# Substitutions in an antibody Fv against a Bacillota response regulator

The target is a response regulator transcription factor from Bacillota, possibly a single domain of it.

Target sequence: MINILIVEDEKNISELIKINLTDSGYHCICAYDGGAAAEMIDSGSFDLILLDIMLPVINGYELLEYIRPRDIPVICITARAGVEDRVKGLKLGADDYLVKPFEIVELLARVESVLRRNKKSDRFHEIADPRIN

Starting Fv, numbered sequentially along each chain: VH: QVQLQESGAEVMKPGASVKISCKATGYTFTNYPMEWMKQRPGGGLEYIGEIQSLVGVTYYNEKFKGKATFTADTSSNTAYMQLSSLTSEDSAVYYCAREDQGLDYWGQGTTLTVSS VL: DIELTQSPATLSVTPGDSVSLSCRASQSIQPLLHWYQQKSHEPPRLLIKYASTLESGIPSRFSGSGSGTDFTLSINSVETEDFGMYFCGQSSSLSETFGGGTKLEIK

Computed backbone of the complex, before any changes:
Amino acid sequence: MINILIVEDEKNISELIKINLTDSGYHCICAYDGGAAAEMIDSGSFDLILLDIMLPVINGYELLEYIRPRDIPVICITARAGVEDRVKGLKLGADDYLVKPFEIVELLARVESVLRRNKKSDRFHEIADPRIN
Amino acid sequence: QVQLQESGAEVMKPGASVKISCKATGYTFTNYPMEWMKQRPGGGLEYIGEIQSLVGVTYYNEKFKGKATFTADTSSNTAYMQLSSLTSEDSAVYYCAREDQGLDYWGQGTTLTVSS
Amino acid sequence: DIELTQSPATLSVTPGDSVSLSCRASQSIQPLLHWYQQKSHEPPRLLIKYASTLESGIPSRFSGSGSGTDFTLSINSVETEDFGMYFCGQSSSLSETFGGGTKLEIK
């Protein structure tokens, strides 16, 4: 079972991401702020983190630095499209970067791609369906 | 099969505290939030808040901050709600429910009566 | 808080009639609205999730529609076991809310 942590303070966005990933066979846990996310990262076992850089209160880049030594793949999702922000996220160890608004099919493709590169998409039964363990 | 079993009905005096339990079976307890709701006689449902039992992260509806406190025991797959400083306004049926794309499984309800 | 307004408050029908129940949100909640049925002395039961997706085990005479702020639950050919209370609930915000309910009763 692939476990994905979704860090997004806008619950409606978090829920829409969760719906689509769950439909693709992933298990999702949502954190609505950086503090909750840090606690979940410390206590849980995640194969991928989807991180909104524009979190209130806690700087999303600080959370990315917190994640870095744990060797968990991260896709940053944010409304900030600037090259400077994307470069900063990638330098801090993000595995991919996705700008809002985004198409759900693009998100799913990037999740699959990042998991494959980090050997998180276990292939017990060919490449038919990574949602089934 | 998924089942949520709440503790039995309670009769309490004003000013007391009560702790309602919700034992979960049939699924991985820490994978889903547990939500709590209040329903007064003839009334609609009120959302009290939730606990994400993986690490005990909680969110409370502002109306219930200071009134309700959530805990969870992952070794027994049991969620708890404590209500403090009880008044007659707390007399209601209290539900736990699992959140999984809506509230897909509900406890049977715990009736709380607060009377002097 | 996002207010959900259900109408009508009471709907009196004869078994076999088809009915529609309304839920209006005070702001857009996209499809993050759910419908619940509550029979006397029972907990609520999830009928429809995300405005229009029928929950497993719920009869196909139930359907949901709408998005944004206006949502409808439809019951095609009401059966005697359908009488009871119906609530909408939203999960678009951390402060979840429910509508006041529509009572479906026998005429």

All structures here, and all judgments of whether binding rises, falls or holds, are computed rather than measured.

## Heavy-chain CDR-H2 and light-chain CDR-L3

The first step is heavy-chain V55I in CDR-H2, where Val55 rests against Glu39 and Met40 on a target helix. The predicted binding call is weakened relative to the reference, meaning the best design so far, here the starting Fv. Ile55 keeps both contacts and also reaches target Ser43. The extra methylene may fit awkwardly, although the contacts show no obvious penalty. Val55 stays.

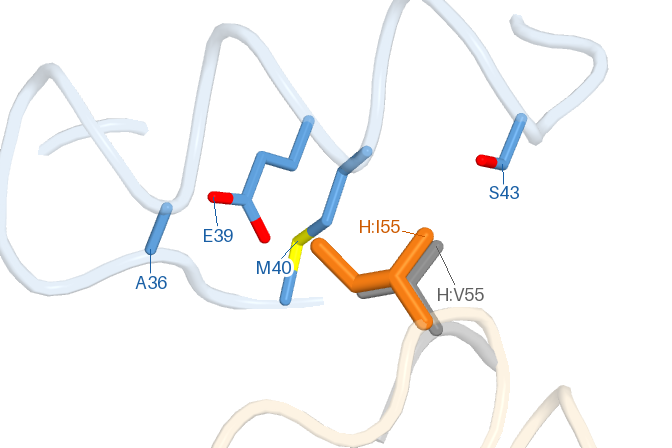
Heavy-chain V55I beside target Ala36, Glu39, Met40 and Ser43, with the old side chain gray, the new one orange and target residues blue. Only one of the repeated predictions is pictured each time, with dashes for its possible hydrogen bonds; the description keeps to bonds found in a majority of the models.

Next is light-chain S92T in CDR-L3, where the Ser92 backbone hydrogen-bonds to the backbone of target Asn12. Binding after S92T is predicted to be much weaker, so serine stays. The variant cannot be placed reliably on the target. Since threonine keeps the hydroxyl, its added methyl is the suspect, perhaps crowding the close approach of the two backbones.

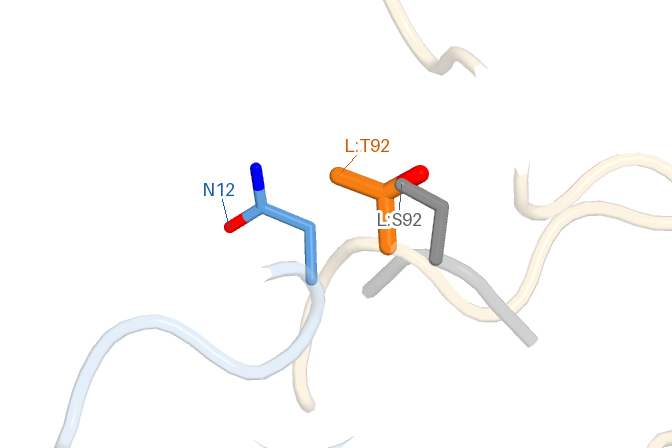
Light-chain S92T with target Asn12.

Light-chain S92V replaces the same serine opposite target Asn12. This variant is modelled as a far worse binder than the reference and is dropped. Again there is no dependable structure to inspect. Valine and threonine both branch at the beta carbon, so either bulk or altered backbone preferences could be responsible.

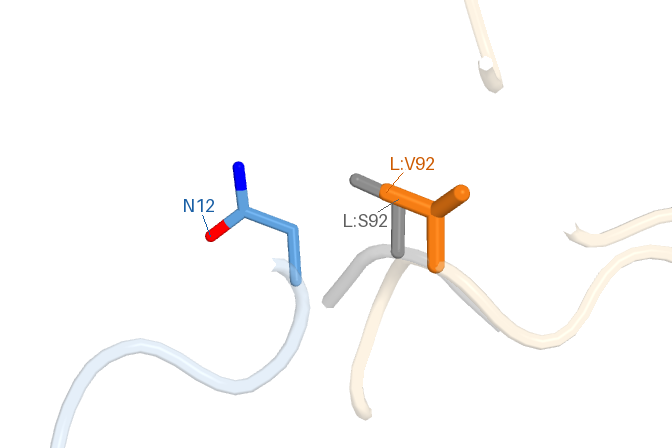
Light-chain S92V with target Asn12.

## The heavy-chain loops and CDR-L3

The next step combines heavy-chain N31G + light-chain S93T. Asn31, in CDR-H1, lies against His27 on a target strand and hydrogen-bonds to it through the backbone, while Ser93 only grazes target Lys11. Versus the reference, this variant is predicted to be the stronger binder, and both substitutions carry forward.

Gly31 gives up the packing but keeps the hydrogen bond, which needs no side chain, and Thr93 gains a backbone hydrogen bond to target Lys11. The loops may be presenting their backbones more favorably, but neither substitution can be credited alone.

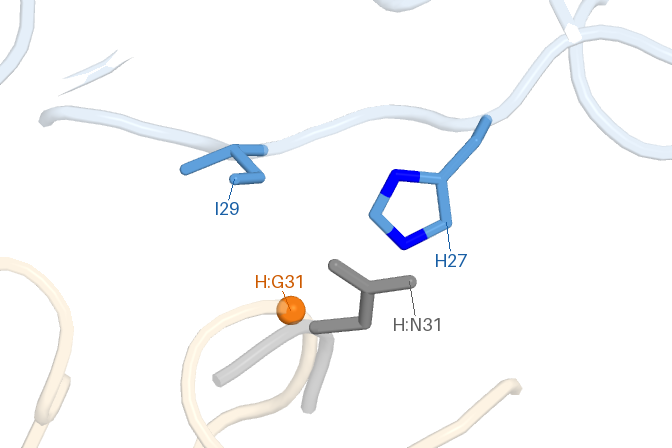
Heavy-chain N31G with target His27 and Ile29.

Light-chain S92Q + L94V changes the serine bonded to target Asn12 and the leucine lying against target Lys11 and Tyr32. With this pair present, modelled binding appears sharply diminished, and neither is kept. No trustworthy arrangement of the complex emerges. The loss fits a need for a small residue at 92, though shortening Leu94 could also contribute.

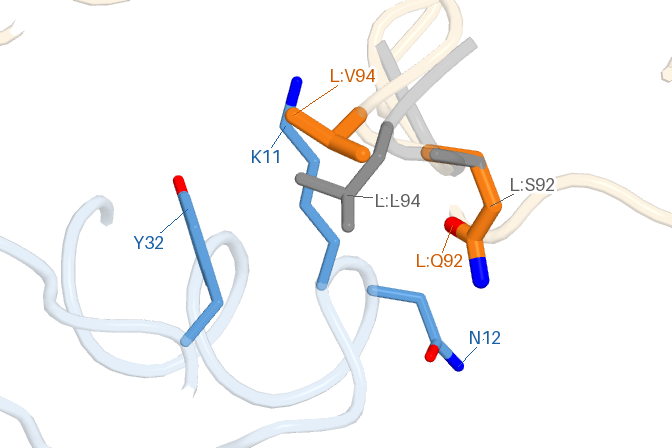
Light-chain S92Q + L94V laid onto the earlier design's pose, with target Lys11, Asn12 and Tyr32.

In heavy-chain G31D + L54Y, the outgoing Gly31 has its backbone bond to target His27, and Leu54 in CDR-H2 touches target Met40, Ser43 and Gly44. The computed call is greatly weakened binding, so the reference stands.

Asp31 keeps the bond and restores packing against His27. Tyr54 keeps target Gly44, trades Met40 and Ser43 for Ile29 and Phe46, and hydrogen-bonds to the Ser45 backbone. Leaving the methionine or partly burying the aspartate's charge might outweigh these gains, but this step cannot separate the two.

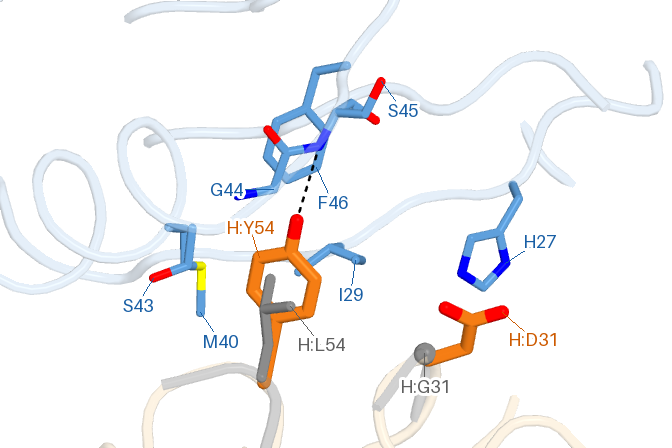
Heavy-chain G31D + L54Y with target His27, Ile29, Met40 and Ser43 through Phe46.

Heavy-chain L54R puts a long, charged side chain where leucine meets target Met40, Ser43 and Gly44. Binding after L54R is expected to be much weaker, and Leu54 remains. The variant's position is too uncertain to assign contacts. Plausibly, this largely nonpolar patch cannot repay the cost of stripping water from arginine.

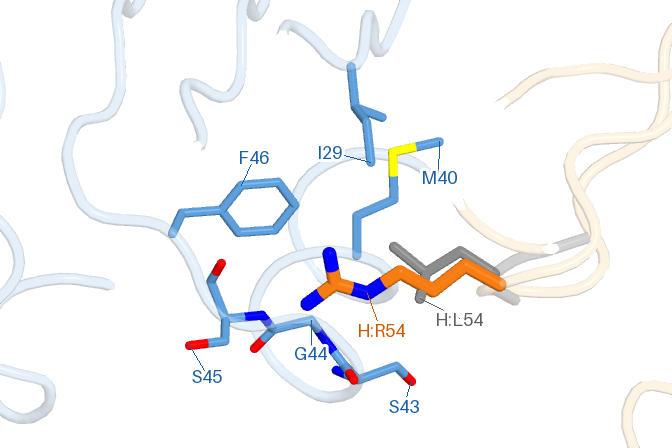
Heavy-chain L54R laid onto the earlier design's pose, with target Ile29, Met40 and Ser43 through Phe46.

Heavy-chain Q101K + light-chain S92N alters the CDR-H3 glutamine resting on target Thr22 and the serine paired with target Asn12. Against this target, the variant is a far worse predicted binder than the reference and is set aside. It yields no reliable binding geometry. Lysine's own effect is unknown, because the change at light-chain 92 could be enough to cause the loss.

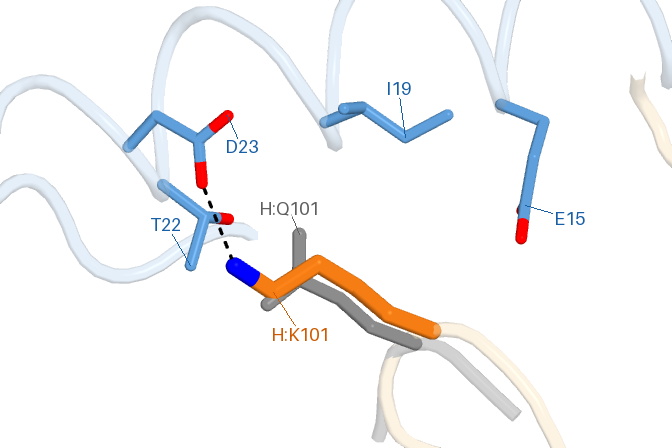
Heavy-chain Q101K with target Glu15, Ile19, Thr22 and Asp23.

## Along the target helix bearing Lys11 and Glu15

Light-chain S91V replaces a CDR-L3 serine that only brushes target Lys11 and Glu15. Versus the reference, the S91V variant is computed to be the stronger binder, and it becomes the new reference. Val91 itself makes equally marginal contact, but light-chain Tyr50 gains a hydrogen bond to target Glu15. The benefit may therefore be indirect, with valine helping to position neighboring residues.

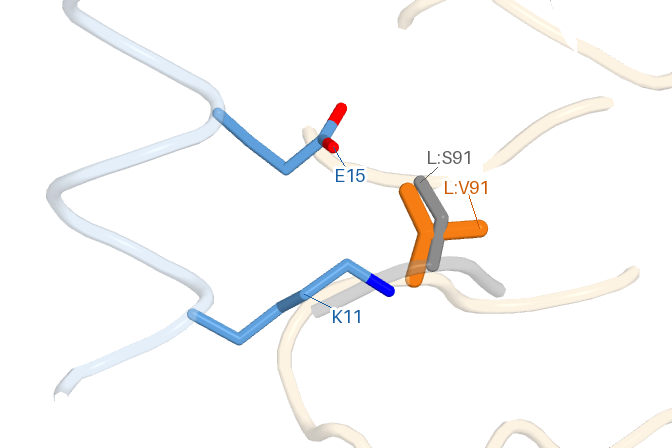
Light-chain S91V with target Lys11 and Glu15.

Light-chain T93P follows, at a threonine that in the current reference only skims target Lys11. In the presence of T93P, predicted binding appears greatly diminished, so Thr93 stays.

Pro93 contacts target Glu10 and Asn12 and bonds backbone to backbone with Lys11. That lysine also gains a salt bridge from heavy-chain Glu50 and packing from light-chain Val91, while heavy-chain Gln101 hydrogen-bonds to target Asp23. However, light-chain Tyr50 loses its bond to target Glu15, and light-chain Leu94 leaves target Lys11 and Tyr32. Proline's ring probably reshapes the loop, and the new contacts seem a poor exchange for the old ones.

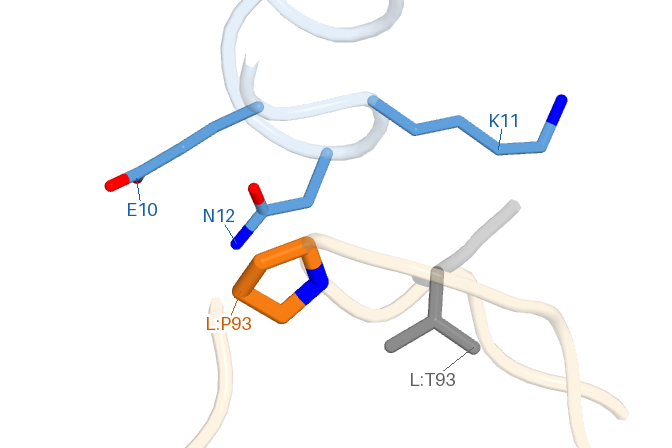
Light-chain T93P with target Glu10, Lys11 and Asn12.

Light-chain Y50F removes the hydroxyl from the CDR-L2 tyrosine that bonds to target Glu15 and leans on Ile19. The call is weakened predicted binding, and tyrosine is retained. Phe50 still touches Ile19 but cannot donate a hydrogen bond to the carboxylate, which suggests that the bond is useful when an aromatic ring occupies this site.

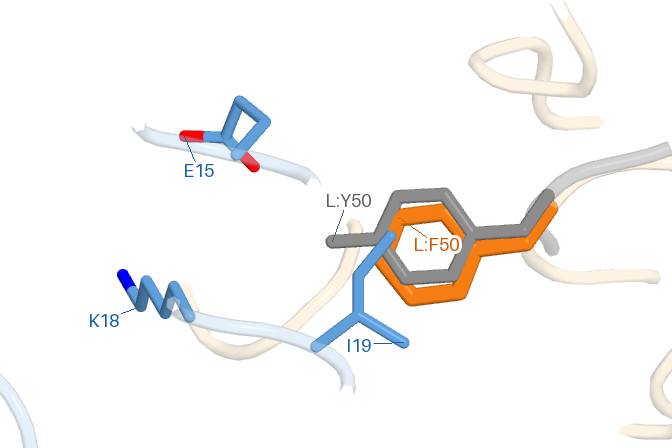
Light-chain Y50F with target Glu15, Lys18 and Ile19.

Light-chain L94R exchanges the leucine against target Lys11 and Tyr32. Binding after L94R is predicted to be stronger, and Arg94 joins the reference. It keeps both contacts, while heavy-chain Val57 loses one with target Met40. Arginine's aliphatic stem may stand in for leucine while its charged tip stays solvated, but the contacts do not explain the gain.

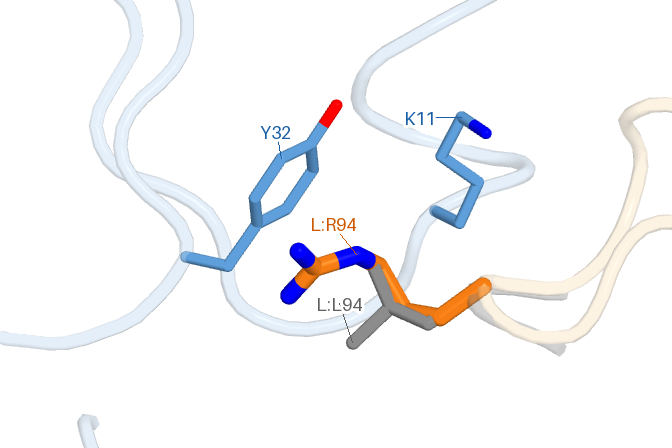
Light-chain L94R with target Lys11 and Tyr32.

Heavy-chain E99Q neutralizes a CDR-H3 glutamate that forms a salt bridge with target Lys18 but also sits near the negative Glu15. The variant is modelled as about as good a binder as the reference, which keeps Glu99. Gln99 has no persistent contact with the target. Removing an attraction and a repulsion together probably leaves little net change.

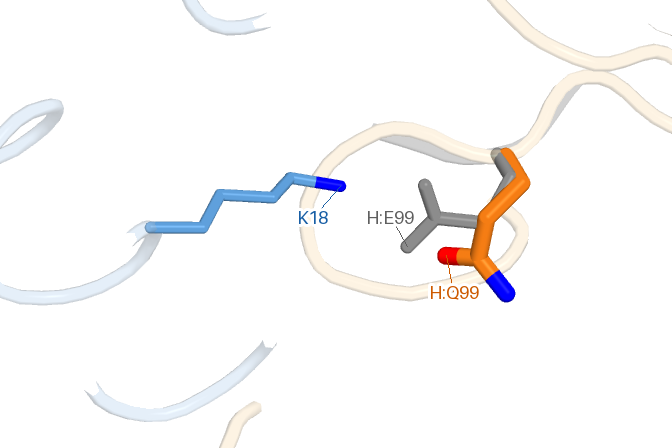
Heavy-chain E99Q with target Lys18.

Light-chain L32I + T93V changes the CDR-L1 leucine lying across target Asn12 and Glu15, along with the threonine at the edge of target Lys11. Versus the reference, this variant is expected to be much the weaker binder, and it is discarded. Its placement is unresolved. Isoleucine's earlier branch may fit the helix poorly, or the threonine hydroxyl may support CDR-L3, but neither is tested alone.

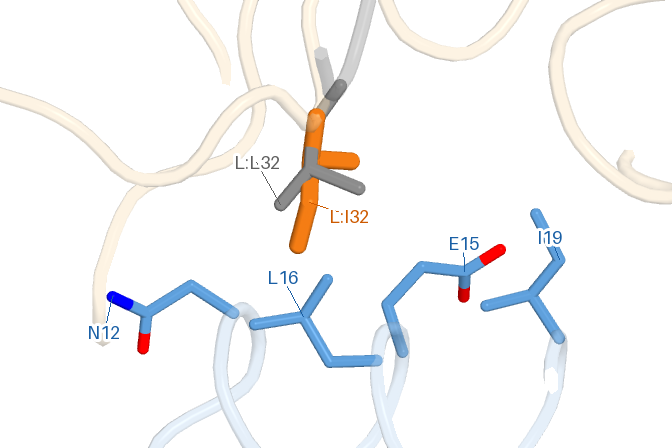
Light-chain L32I with target Asn12, Glu15, Leu16 and Ile19.

## CDR-H2 and the surface around target Met40

Next comes heavy-chain Q52R + light-chain V91T. Gln52 hydrogen-bonds to the backbone of target Cys30, on a strand, and touches Met40, while Val91 hardly reaches target Lys11 and Glu15. With both substitutions present, computed binding appears severely diminished, and the reference is unchanged. No convincing complex is obtained. Arginine may be too long to reproduce the glutamine's bond, and a polar residue at 91 may undo valine's benefit. Either could account for the loss.

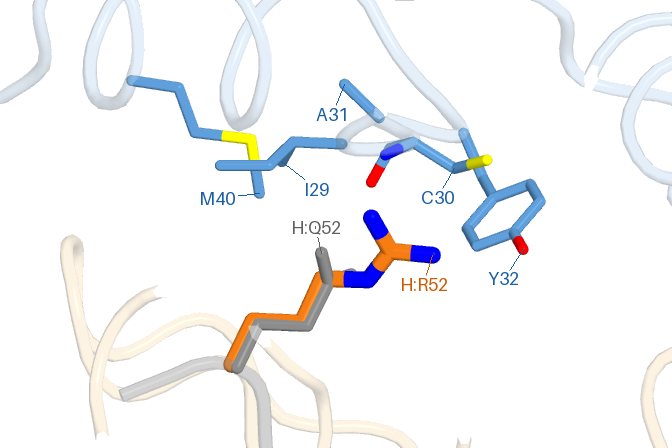
Heavy-chain Q52R laid onto the earlier design's pose, with target Ile29 through Tyr32 and Met40.

Heavy-chain L54Y now appears alone, replacing a leucine that currently contacts target Met40 and Gly44. Predicted binding is weakened relative to the reference, so leucine stays. Tyr54 keeps those contacts, adds target Ser43 and hydrogen-bonds to the Ser43 and Gly44 backbones, but heavy-chain Val55 loses touch with target Glu39. Together with the earlier tyrosine and arginine variants, this suggests that larger residues at 54 disturb how the loop sits, even when they add hydrogen bonds.

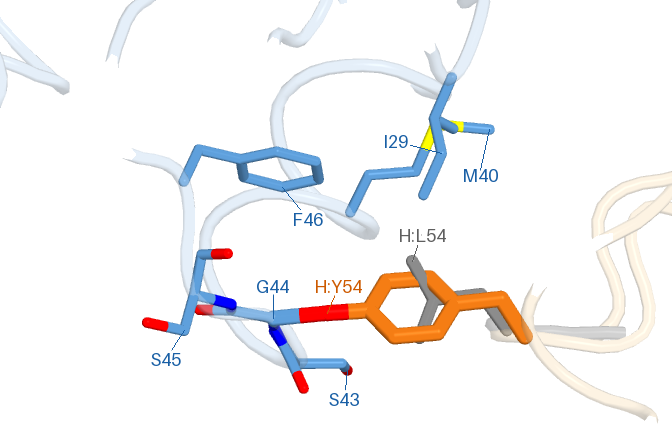
Heavy-chain L54Y with target Ile29, Met40 and Ser43 through Phe46.

Heavy-chain V57I + light-chain Y50Q changes the valine against target Ala36 and the tyrosine that engages target Glu15 and Ile19. Binding after this pair is predicted to be about the same, and it is not adopted. Ile57 still meets Ala36, Gln50 keeps Ile19 without the Glu15 bond, and light-chain Pro31 gains contact with target Leu16. Added packing might offset the missing bond, which would reconcile this result with Y50F, though the individual effects are unknown.

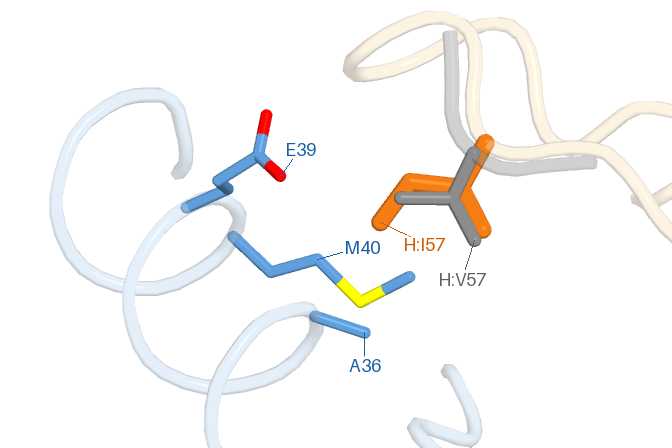
Heavy-chain V57I with target Ala36, Glu39 and Met40.

## The whole interface

The best design carries heavy-chain N31G and light-chain S91V + S93T + L94R. It is predicted to bind far better than the starting Fv, and its interface is modelled with confidence.

Final sequence: VH: QVQLQESGAEVMKPGASVKISCKATGYTFTGYPMEWMKQRPGGGLEYIGEIQSLVGVTYYNEKFKGKATFTADTSSNTAYMQLSSLTSEDSAVYYCAREDQGLDYWGQGTTLTVSS VL: DIELTQSPATLSVTPGDSVSLSCRASQSIQPLLHWYQQKSHEPPRLLIKYASTLESGIPSRFSGSGSGTDFTLSINSVETEDFGMYFCGQVSTRSETFGGGTKLEIK

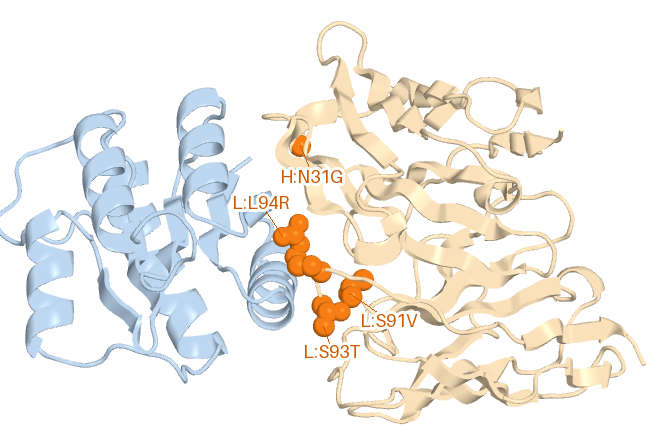
The final complex, with the target pale blue, the binder pale orange and side chains that differ from the start as orange spheres.

On the heavy-chain side, the predictions favor modest aliphatic side chains around target Ala36, Glu39 and Met40: Leu54, Val55 and Val57. Gln52 supplies an amide for the target Cys30 backbone, and glycine suffices at 31 for the bond to target His27. Glu99 appears replaceable by glutamine despite its salt bridge.

On the light-chain side, they favor small Ser92 against target Asn12, flanked by nonpolar Val91 and by Thr93, whose benefit is seen only together with heavy-chain N31G. Arginine is preferred to leucine at 94, against target Lys11 and Tyr32, and tyrosine to phenylalanine at 50, where it can bond to target Glu15. The best design also retains light-chain Leu32 against the helix and the salt bridge from light-chain Glu96 to target Lys11, the latter never varied.

The predictions argue against enlarging light-chain Ser92, putting proline at light-chain 93, or adding bulk at heavy-chain 54 and 55. Several such variants gain contacts yet lose predicted binding, so preserving the fit of these loops seems to matter more than reaching additional target residues.